# Nanobody design against a DUF6504 domain-containing protein

Target, from Chloroflexota (possibly one domain of the protein): MSARLWQSGEAIRVVCDEYGRPLRFWWRGTRHEVAQICNRWRVHARWWQASDGWREYIKLTTEDGLLCLLACDLEHQVWELARLYD

Starting nanobody (VHH): QVQLQESGGGLVQPGGSLRLSCAASGDIADFVLMGWYRQSPGKQRELVATINWNGYTSHVYSVKGRFTISRENAKNAWYLQMNSLKPEDTGVYYCHAYFLGNRTSWGQGTQVTVSS

This is the structural model for those sequences.
């Protein structure tokens, strides 16, 4: 029985540079260009589909004024918008 | 709601090959991640391989070099090429897709039996 098949955040599509830094992402039909990466860190966690693995969190601003936290499952390269800051 | 249907399973001898297909009944343009899973008798369903929307793939250790996940955009489908099959690969194979808006869908499964 799988109790947790879904992420806690909202799934997004992210395009990164060759260093793994987000350049842009799509959220709810809108493309957002990344302006500045504020912080990055990794956590070893049992998250998506109960697999052990590394997640990378990236706090960033966008050209259109969002401040948000993105998360990536590093093994599967699946991204979510984990938090949107006021 | 996108419906998924697997095909291509069957009975094959050790060392043989099969190609599984996962056909979608609707547009998959907004998928985020697709995965093949398998379930052997008496065991829990386990991940085999994934492909994300950007073409990045991941395979579990036991199938690396033997199985290849792929997709075909024009046919609204994903595939699992399985080579050098072993008896321990026997099981029901399921496709699972994860889409924008946190929507998911499972297929009904296709039986793969590797036996001499």
């Amino acid at each position: 029985m799988s109790a947790r098949l879904w992420q806690s955040g909202e799934a997004i599509r992210v395009v990164c540079d060759e260093y793994g830094r987000p350049l842009r992402f799509w959220w709810r039909g809108t493309r957002h260009e990344v302006a500045q990466i504020c912080n990055r860190w990794r956590v070893h966690a049992r998250w998506w589909q109960a697999s052990d693995g590394w997640r990378e969190y990236i706090k960033l601003t966008t050209e259109d004024g969002l401040l948000c936290l993105l998360a990536c499952d590093l093994e599967h390269q699946v991204w979510e918008l984990a938090r949107l800051y006021d | 709601q996108v419906q998924l249907q697997e095909s291509g399973g069957g009975l094959v001898q050790p060392g043989g090959s099969l190609r599984l297909s996962c056909a979608a009944s609707g547009d998959i343009a907004d998928f985020v991640l697709m995965g093949w899973y398998r379930q052997s008798p008496g065991k829990q369903r386990e991940l085999v391989a994934t492909i994300n929307w950007n073409g990045y793939t991941s395979h579990v250790y036991s199938v690396k070099g033997r199985f290849t996940i792929s997709r075909e955009n024009a046919k609204n489908a994903w595939y699992l090429q399985m080579n050098s099959l072993k008896p321990e690969d026997t099981g029901v194979y399921y496709c699972h897709a994860y889409f924008l808006g946190n929507r998911t869908s499972w297929g009904q499964g296709t039986q793969v039996t590797v036996s001499s």

The site comprises the target's loop from Gly9 to Ile12, the following strand at Arg13 to Val15, and a loop and strand from Glu75 to Val78. Initially, the binder's CDR1 hydrogen-bonds to Arg13, CDR2 spans both strands, and CDR3 lies mainly along the first loop.

Every structure and binding effect here is computed, and none is measured. Numbering is sequential along each chain and follows no antibody scheme. Substitutions are always in the binder, and the residues they contact are the target's. Each variant is compared with the parent sequence, the best design up to that point.

## 1. W53D + T104I

Binder Trp53 packs against target Arg13 and Val15, while Thr104 has no steady contact. With these substitutions, binding is likely to be poorer. Asp53 forms a salt bridge with Arg13 but loses Val15, and Ile104 stays unengaged. The charge pair may not repay the loss of a broad aromatic surface.

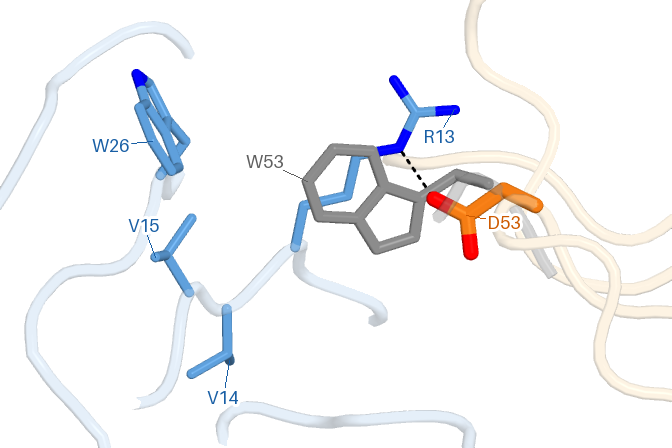
W53D near target Arg13, Val14, Val15 and Trp26, with the old side chain in gray, the new one in orange and target residues in blue. Throughout, dashed lines are the polar contacts of just the one model drawn; the text counts only contacts that most of the models share.

## 2. A29S + T104H

Binder Ala29 hydrogen-bonds through its backbone to target Arg13, and Thr104 has no steady partner. In predicted binding, this pair improves on the parent sequence. Ser29 keeps the backbone bond and His104 makes no lasting contact, so the contacts do not explain the gain. Both substitutions are carried forward.

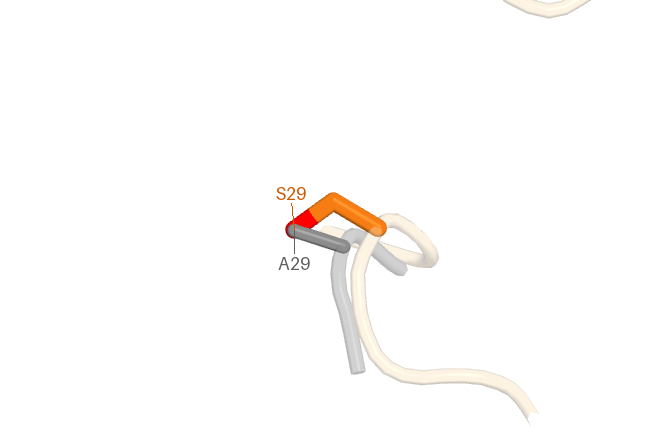
A29S, with no target residue near enough to be drawn.

## 3. T50E + S58N

Binder Thr50 packs against target His76, and Ser58 hydrogen-bonds to and rests against Glu75. The pair is predicted to be very harmful to binding. Glu50 adds a hydrogen bond to His76, but Asn58 only grazes Glu75, and binder Leu47 and Tyr56 lose their hold on His76. Longer side chains may disrupt this snug patch.

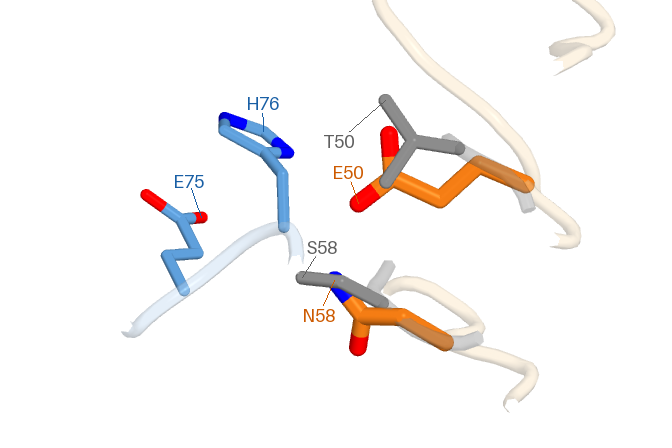
T50E + S58N beside target Glu75 and His76.

## 4. D30N + H104W

Binder Asp30 only brushes target Arg13, and His104 has no steady contact. The model gives impaired binding. The new residues are no more engaged, while packing is lost between binder Ser58 and target Glu75, and between binder Tyr98 and target Val78. Removing a negative charge near Arg13 could contribute, but the local contacts offer no clear cause.

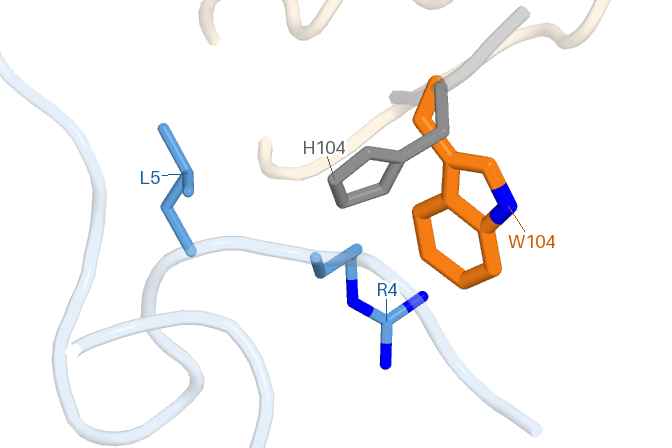
H104W near target Arg4 and Leu5.

## 5. N52D + Y98E

Binder Asn52 hydrogen-bonds to the backbone of target Gln77, and Tyr98 packs against Ala11 and Val78. With both replaced, binding is likely to be much poorer. The model cannot place the binder reliably. Aspartate lacks asparagine's hydrogen-bond donor, and glutamate brings charge to a nonpolar patch, so either could be responsible.

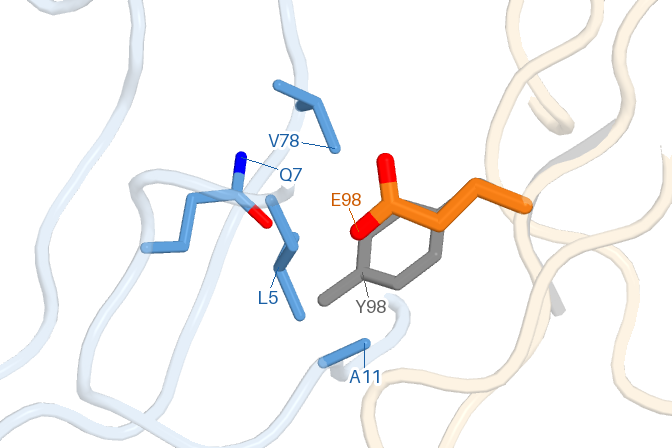
Y98E laid onto the parent's pose, near target Leu5, Gln7, Ala11 and Val78.

## 6. S58L + Y98L

Binder Ser58 hydrogen-bonds to target Glu75, and Tyr98 covers Ala11 and Val78. In predicted binding, this variant is a large step backward. Leu58 packs against Glu75 and His76 but cannot make the hydrogen bond, and Leu98 keeps only Ala11. Either loss might matter, and new packing between binder Tyr37 and target Ala3 does not appear to compensate.

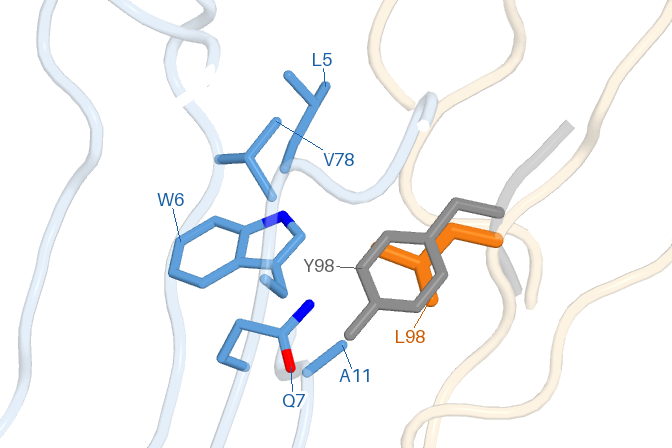
Y98L near target Leu5, Trp6, Gln7, Ala11 and Val78.

## 7. N102G + H104N

Binder Asn102 hydrogen-bonds to the backbone of target Gly9 and Ala11, while His104 has no steady partner. The computed effect on binding is strongly harmful. Gly102 scarcely reaches Ala11, Asn104 stays unengaged, and binder Ser58 stops packing against target Glu75. Glycine removes the amide that holds the target loop and may also make CDR3 more flexible.

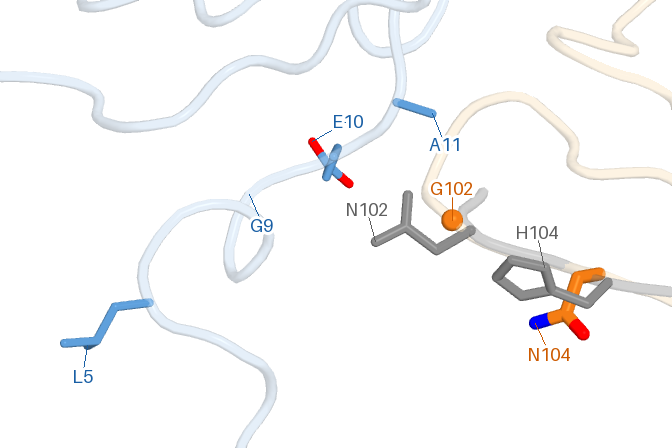
N102G + H104N near target Leu5, Gly9, Glu10 and Ala11.

## 8. W53Y + Y98D

Binder Trp53 lies against target Arg13 and Val15, and Tyr98 against Ala11 and Val78. The model gives severely impaired binding. The pose shifts, and Tyr53 keeps Arg13 but trades Val15 for a hydrogen bond to the Val14 backbone. Asp98 has no steady contact, which suggests, as variant 5 does, that an acid suits this nonpolar patch poorly.

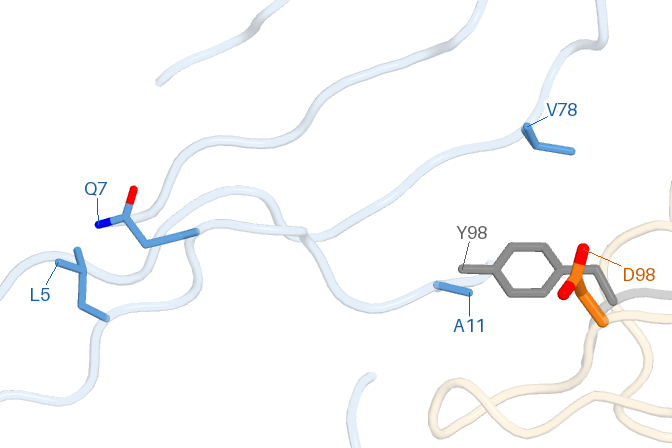
Y98D near target Leu5, Gln7, Ala11 and Val78.

## 9. M34V + Y98L

Binder Met34 has no steady target contact, and Tyr98 packs against target Ala11 and Val78. If both are substituted, binding is likely to be better, and the pair joins the parent sequence.

The pose shifts, with Leu98 packing against target Gln7 and Ala11 while Val34 remains out of contact. Binder Val32 and Leu33 gain packing with target Ala11 and Leu5 respectively, and binder Leu47 forms a backbone bond with target Ala3. Binder Asn102 loses its bonds to target Gly9 and Ala11. Since Y98L also appears in variant 6, its partner evidently matters: S58L may be costly there, M34V may help indirectly here, or both.

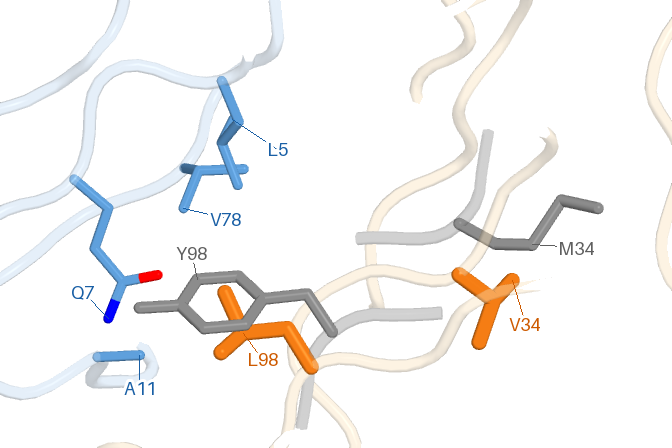
M34V + Y98L near target Leu5, Gln7, Ala11 and Val78.

## 10. V32W + L98T

Binder Val32 and Leu98 both pack against target Ala11, and Leu98 also meets Gln7. Predicted binding falls far below that of the parent sequence. No reliable pose emerges. Tryptophan may crowd the target loop, while threonine offers less nonpolar surface than leucine.

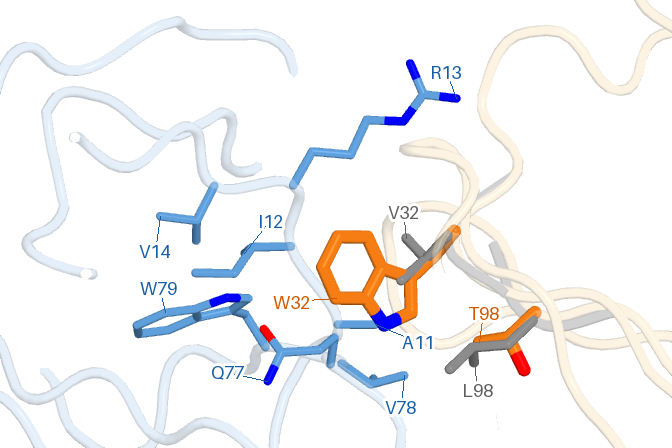
V32W + L98T laid onto the parent's pose, near target Ala11 to Val14 and Gln77 to Trp79.

## 11. W53Q + N102E

Binder Trp53 packs against target Arg13 and Val15, and Asn102 now hydrogen-bonds to Gln7. These substitutions are expected to harm binding greatly. The binder's placement is uncertain, so no new contacts can be assigned. Losing the aromatic ring and adding an acid near target Glu10 are both plausible causes.

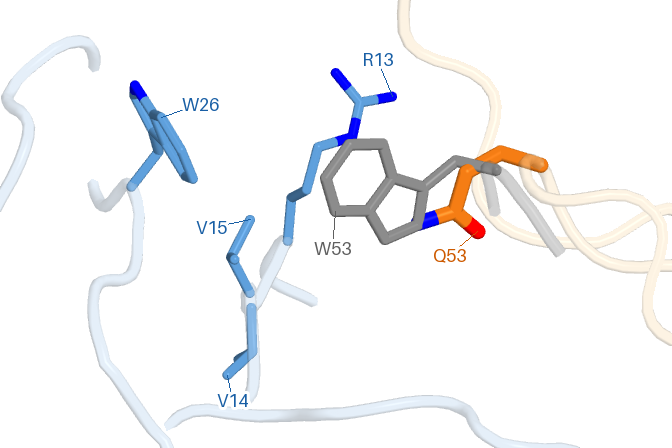
W53Q near target Arg13, Val14, Val15 and Trp26.

## 12. L98A + N102Q

Binder Leu98 rests against target Gln7 and Ala11, and Asn102 hydrogen-bonds to Gln7. The model gives sharply impaired binding. Ala98 touches Trp6 instead, and Gln102 bonds to the backbone of Ser8 and Gly9. The binder also loses its contacts with target Ala3 and Leu5. Alanine may be too small to fill leucine's space, and the longer amide may misalign the loop.

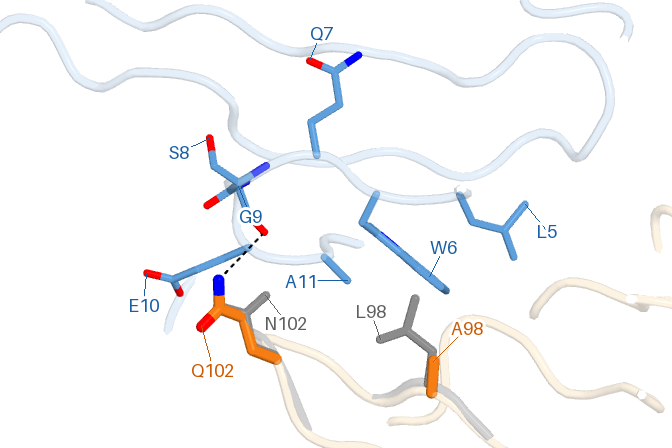
L98A + N102Q along target Leu5 to Ala11.

## 13. L33F + G101D

Binder Leu33 packs against target Leu5 and Val78, and Gly101 shares a backbone hydrogen bond with Ala11. With both changed, binding is likely to be far poorer. The model finds no dependable pose. Phenylalanine may be too bulky, and aspartate may distort the CDR3 backbone or repel target Glu10.

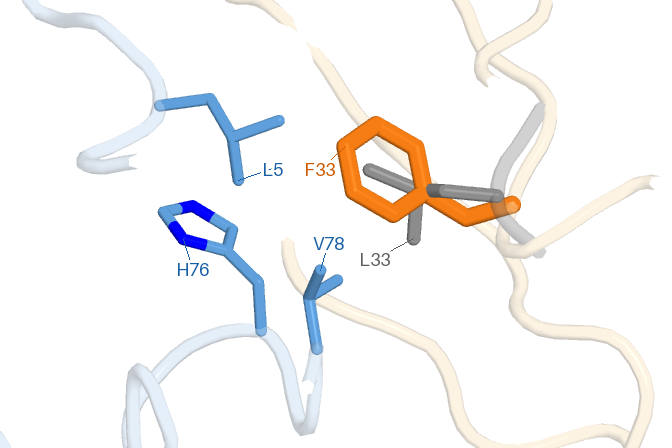
L33F laid onto the parent's pose, near target Leu5, His76 and Val78.

## 14. L33F + L98H

Binder Leu33 contacts target Leu5 and Val78, and Leu98 contacts Gln7 and Ala11. In predicted binding, this pair is a step backward. Phe33 keeps only Val78 and His98 only Ala11. Binder Tyr56 gains a bond to the target Glu75 backbone, but binder Leu47, Ser58 and Gly101 lose hydrogen bonds. The rigid rings may fit less well than leucines. Because L33F still allows a pose here, G101D probably contributes to the larger drop in variant 13.

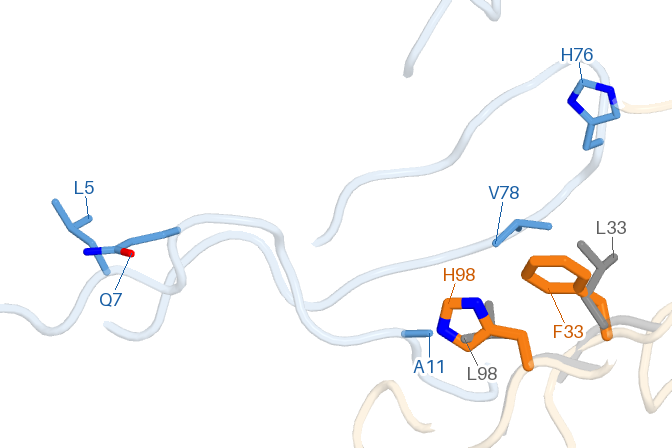
L33F + L98H near target Leu5, Gln7, Ala11, His76 and Val78.

## 15. V32I + F99L

Binder Val32 packs against target Ala11, which Phe99 only grazes. The pair is predicted to be harmful to binding. Ile32 extends its packing to Ile12 and Arg13, and Leu99 has no steady contact. Binder Asn102 regains target Gly9 and Ala11, but binder Leu98, Leu100 and Gly101 each lose a contact. The extra packing may come at the cost of displacing CDR3.

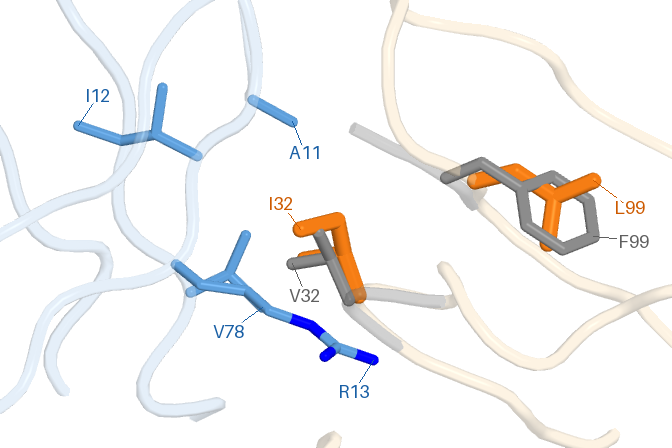
V32I + F99L near target Ala11, Ile12, Arg13 and Val78.

## 16. N54Q + L100A

Binder Asn54 lightly touches target Val14, and Leu100 packs against Ile12 and Arg13. The model gives improved binding, and both substitutions are carried forward.

Gln54 only brushes Val14 and Val15, and Ala100 grazes Ala11. Binder Asn102 recovers its bonds to the target Gly9 and Ala11 backbone and packs against Glu10, though binder Val32, Leu47 and Ser58 each lose a contact. A smaller residue at 100 may let CDR3 settle against the loop. However, variant 15 recovers the same bonds without benefit, so they are not a complete explanation.

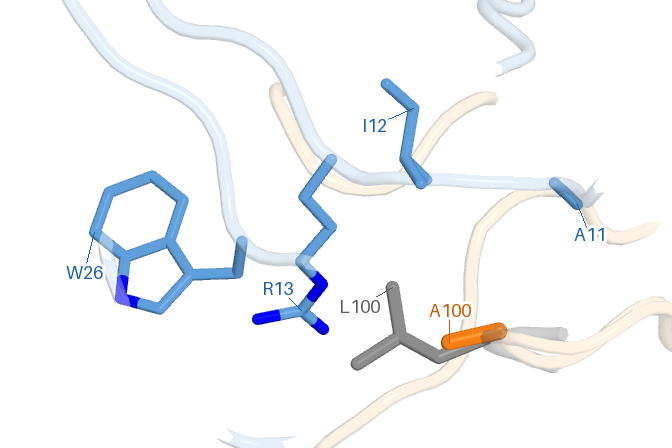
L100A near target Ala11, Ile12, Arg13 and Trp26.

## 17. S58H + A100L

Binder Ser58 hydrogen-bonds to and packs against target Glu75, while Ala100 just reaches Ala11. With these substitutions, binding is likely to be much poorer. The binder adopts a different pose, with His58 against target Trp6 and Leu100 against target Trp41 and Tyr57. Earlier parents hold the original site with Leu100, so losing the small serine is the likelier cause.

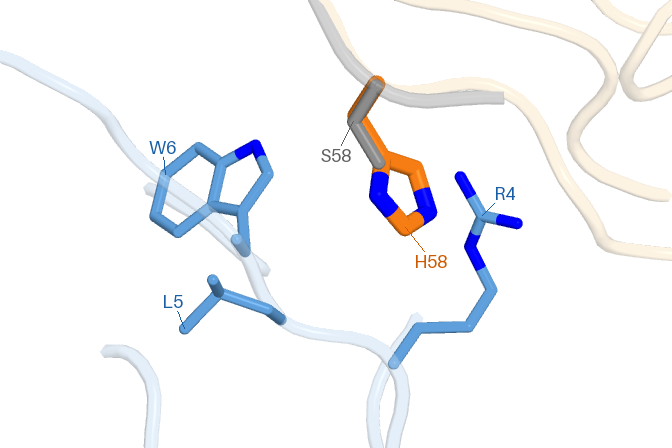
S58H with the old binder laid onto the new pose, near target Arg4, Leu5 and Trp6.

## Final design and target preferences

The best design is variant 16, which carries A29S + M34V + N54Q + Y98L + L100A + T104H. Its predicted binding is far better than that of the starting nanobody, and its interface is modelled with confidence.

Final sequence: QVQLQESGGGLVQPGGSLRLSCAASGDISDFVLVGWYRQSPGKQRELVATINWQGYTSHVYSVKGRFTISRENAKNAWYLQMNSLKPEDTGVYYCHALFAGNRHSWGQGTQVTVSS

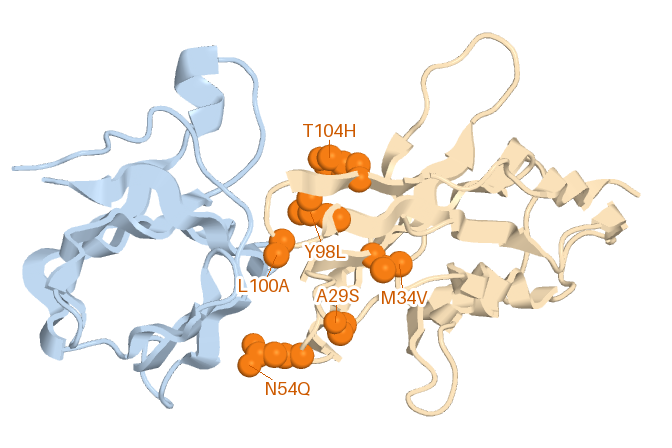
The final complex, with the target in pale blue, the binder in pale orange and side chains that differ from the start as orange spheres.

Because every variant pairs two substitutions, preferences at single positions are inferences. The predictions favor a binder that holds target Arg13 through backbone bonds from positions 29 and 31, with Trp53 covering Arg13 and Val15. At the target's Glu75 to Val78 segment, they favor a small hydroxyl at binder position 58 for Glu75, an amide at 52 for the Gln77 backbone, Leu47, Thr50 and Tyr56 around His76, and Leu33 against Val78.

At the target's Gly9 to Ala11 loop, the favored binder has a sizable hydrophobic residue such as leucine at 98, room-saving alanine at 100, and Gly101 and Asn102 to bond with the target backbone. The predictions argue against replacing Trp53 or Asn102, enlarging 32, 33 or 58, placing small or polar residues at 98, and introducing acids into the interface, even where a salt bridge can form.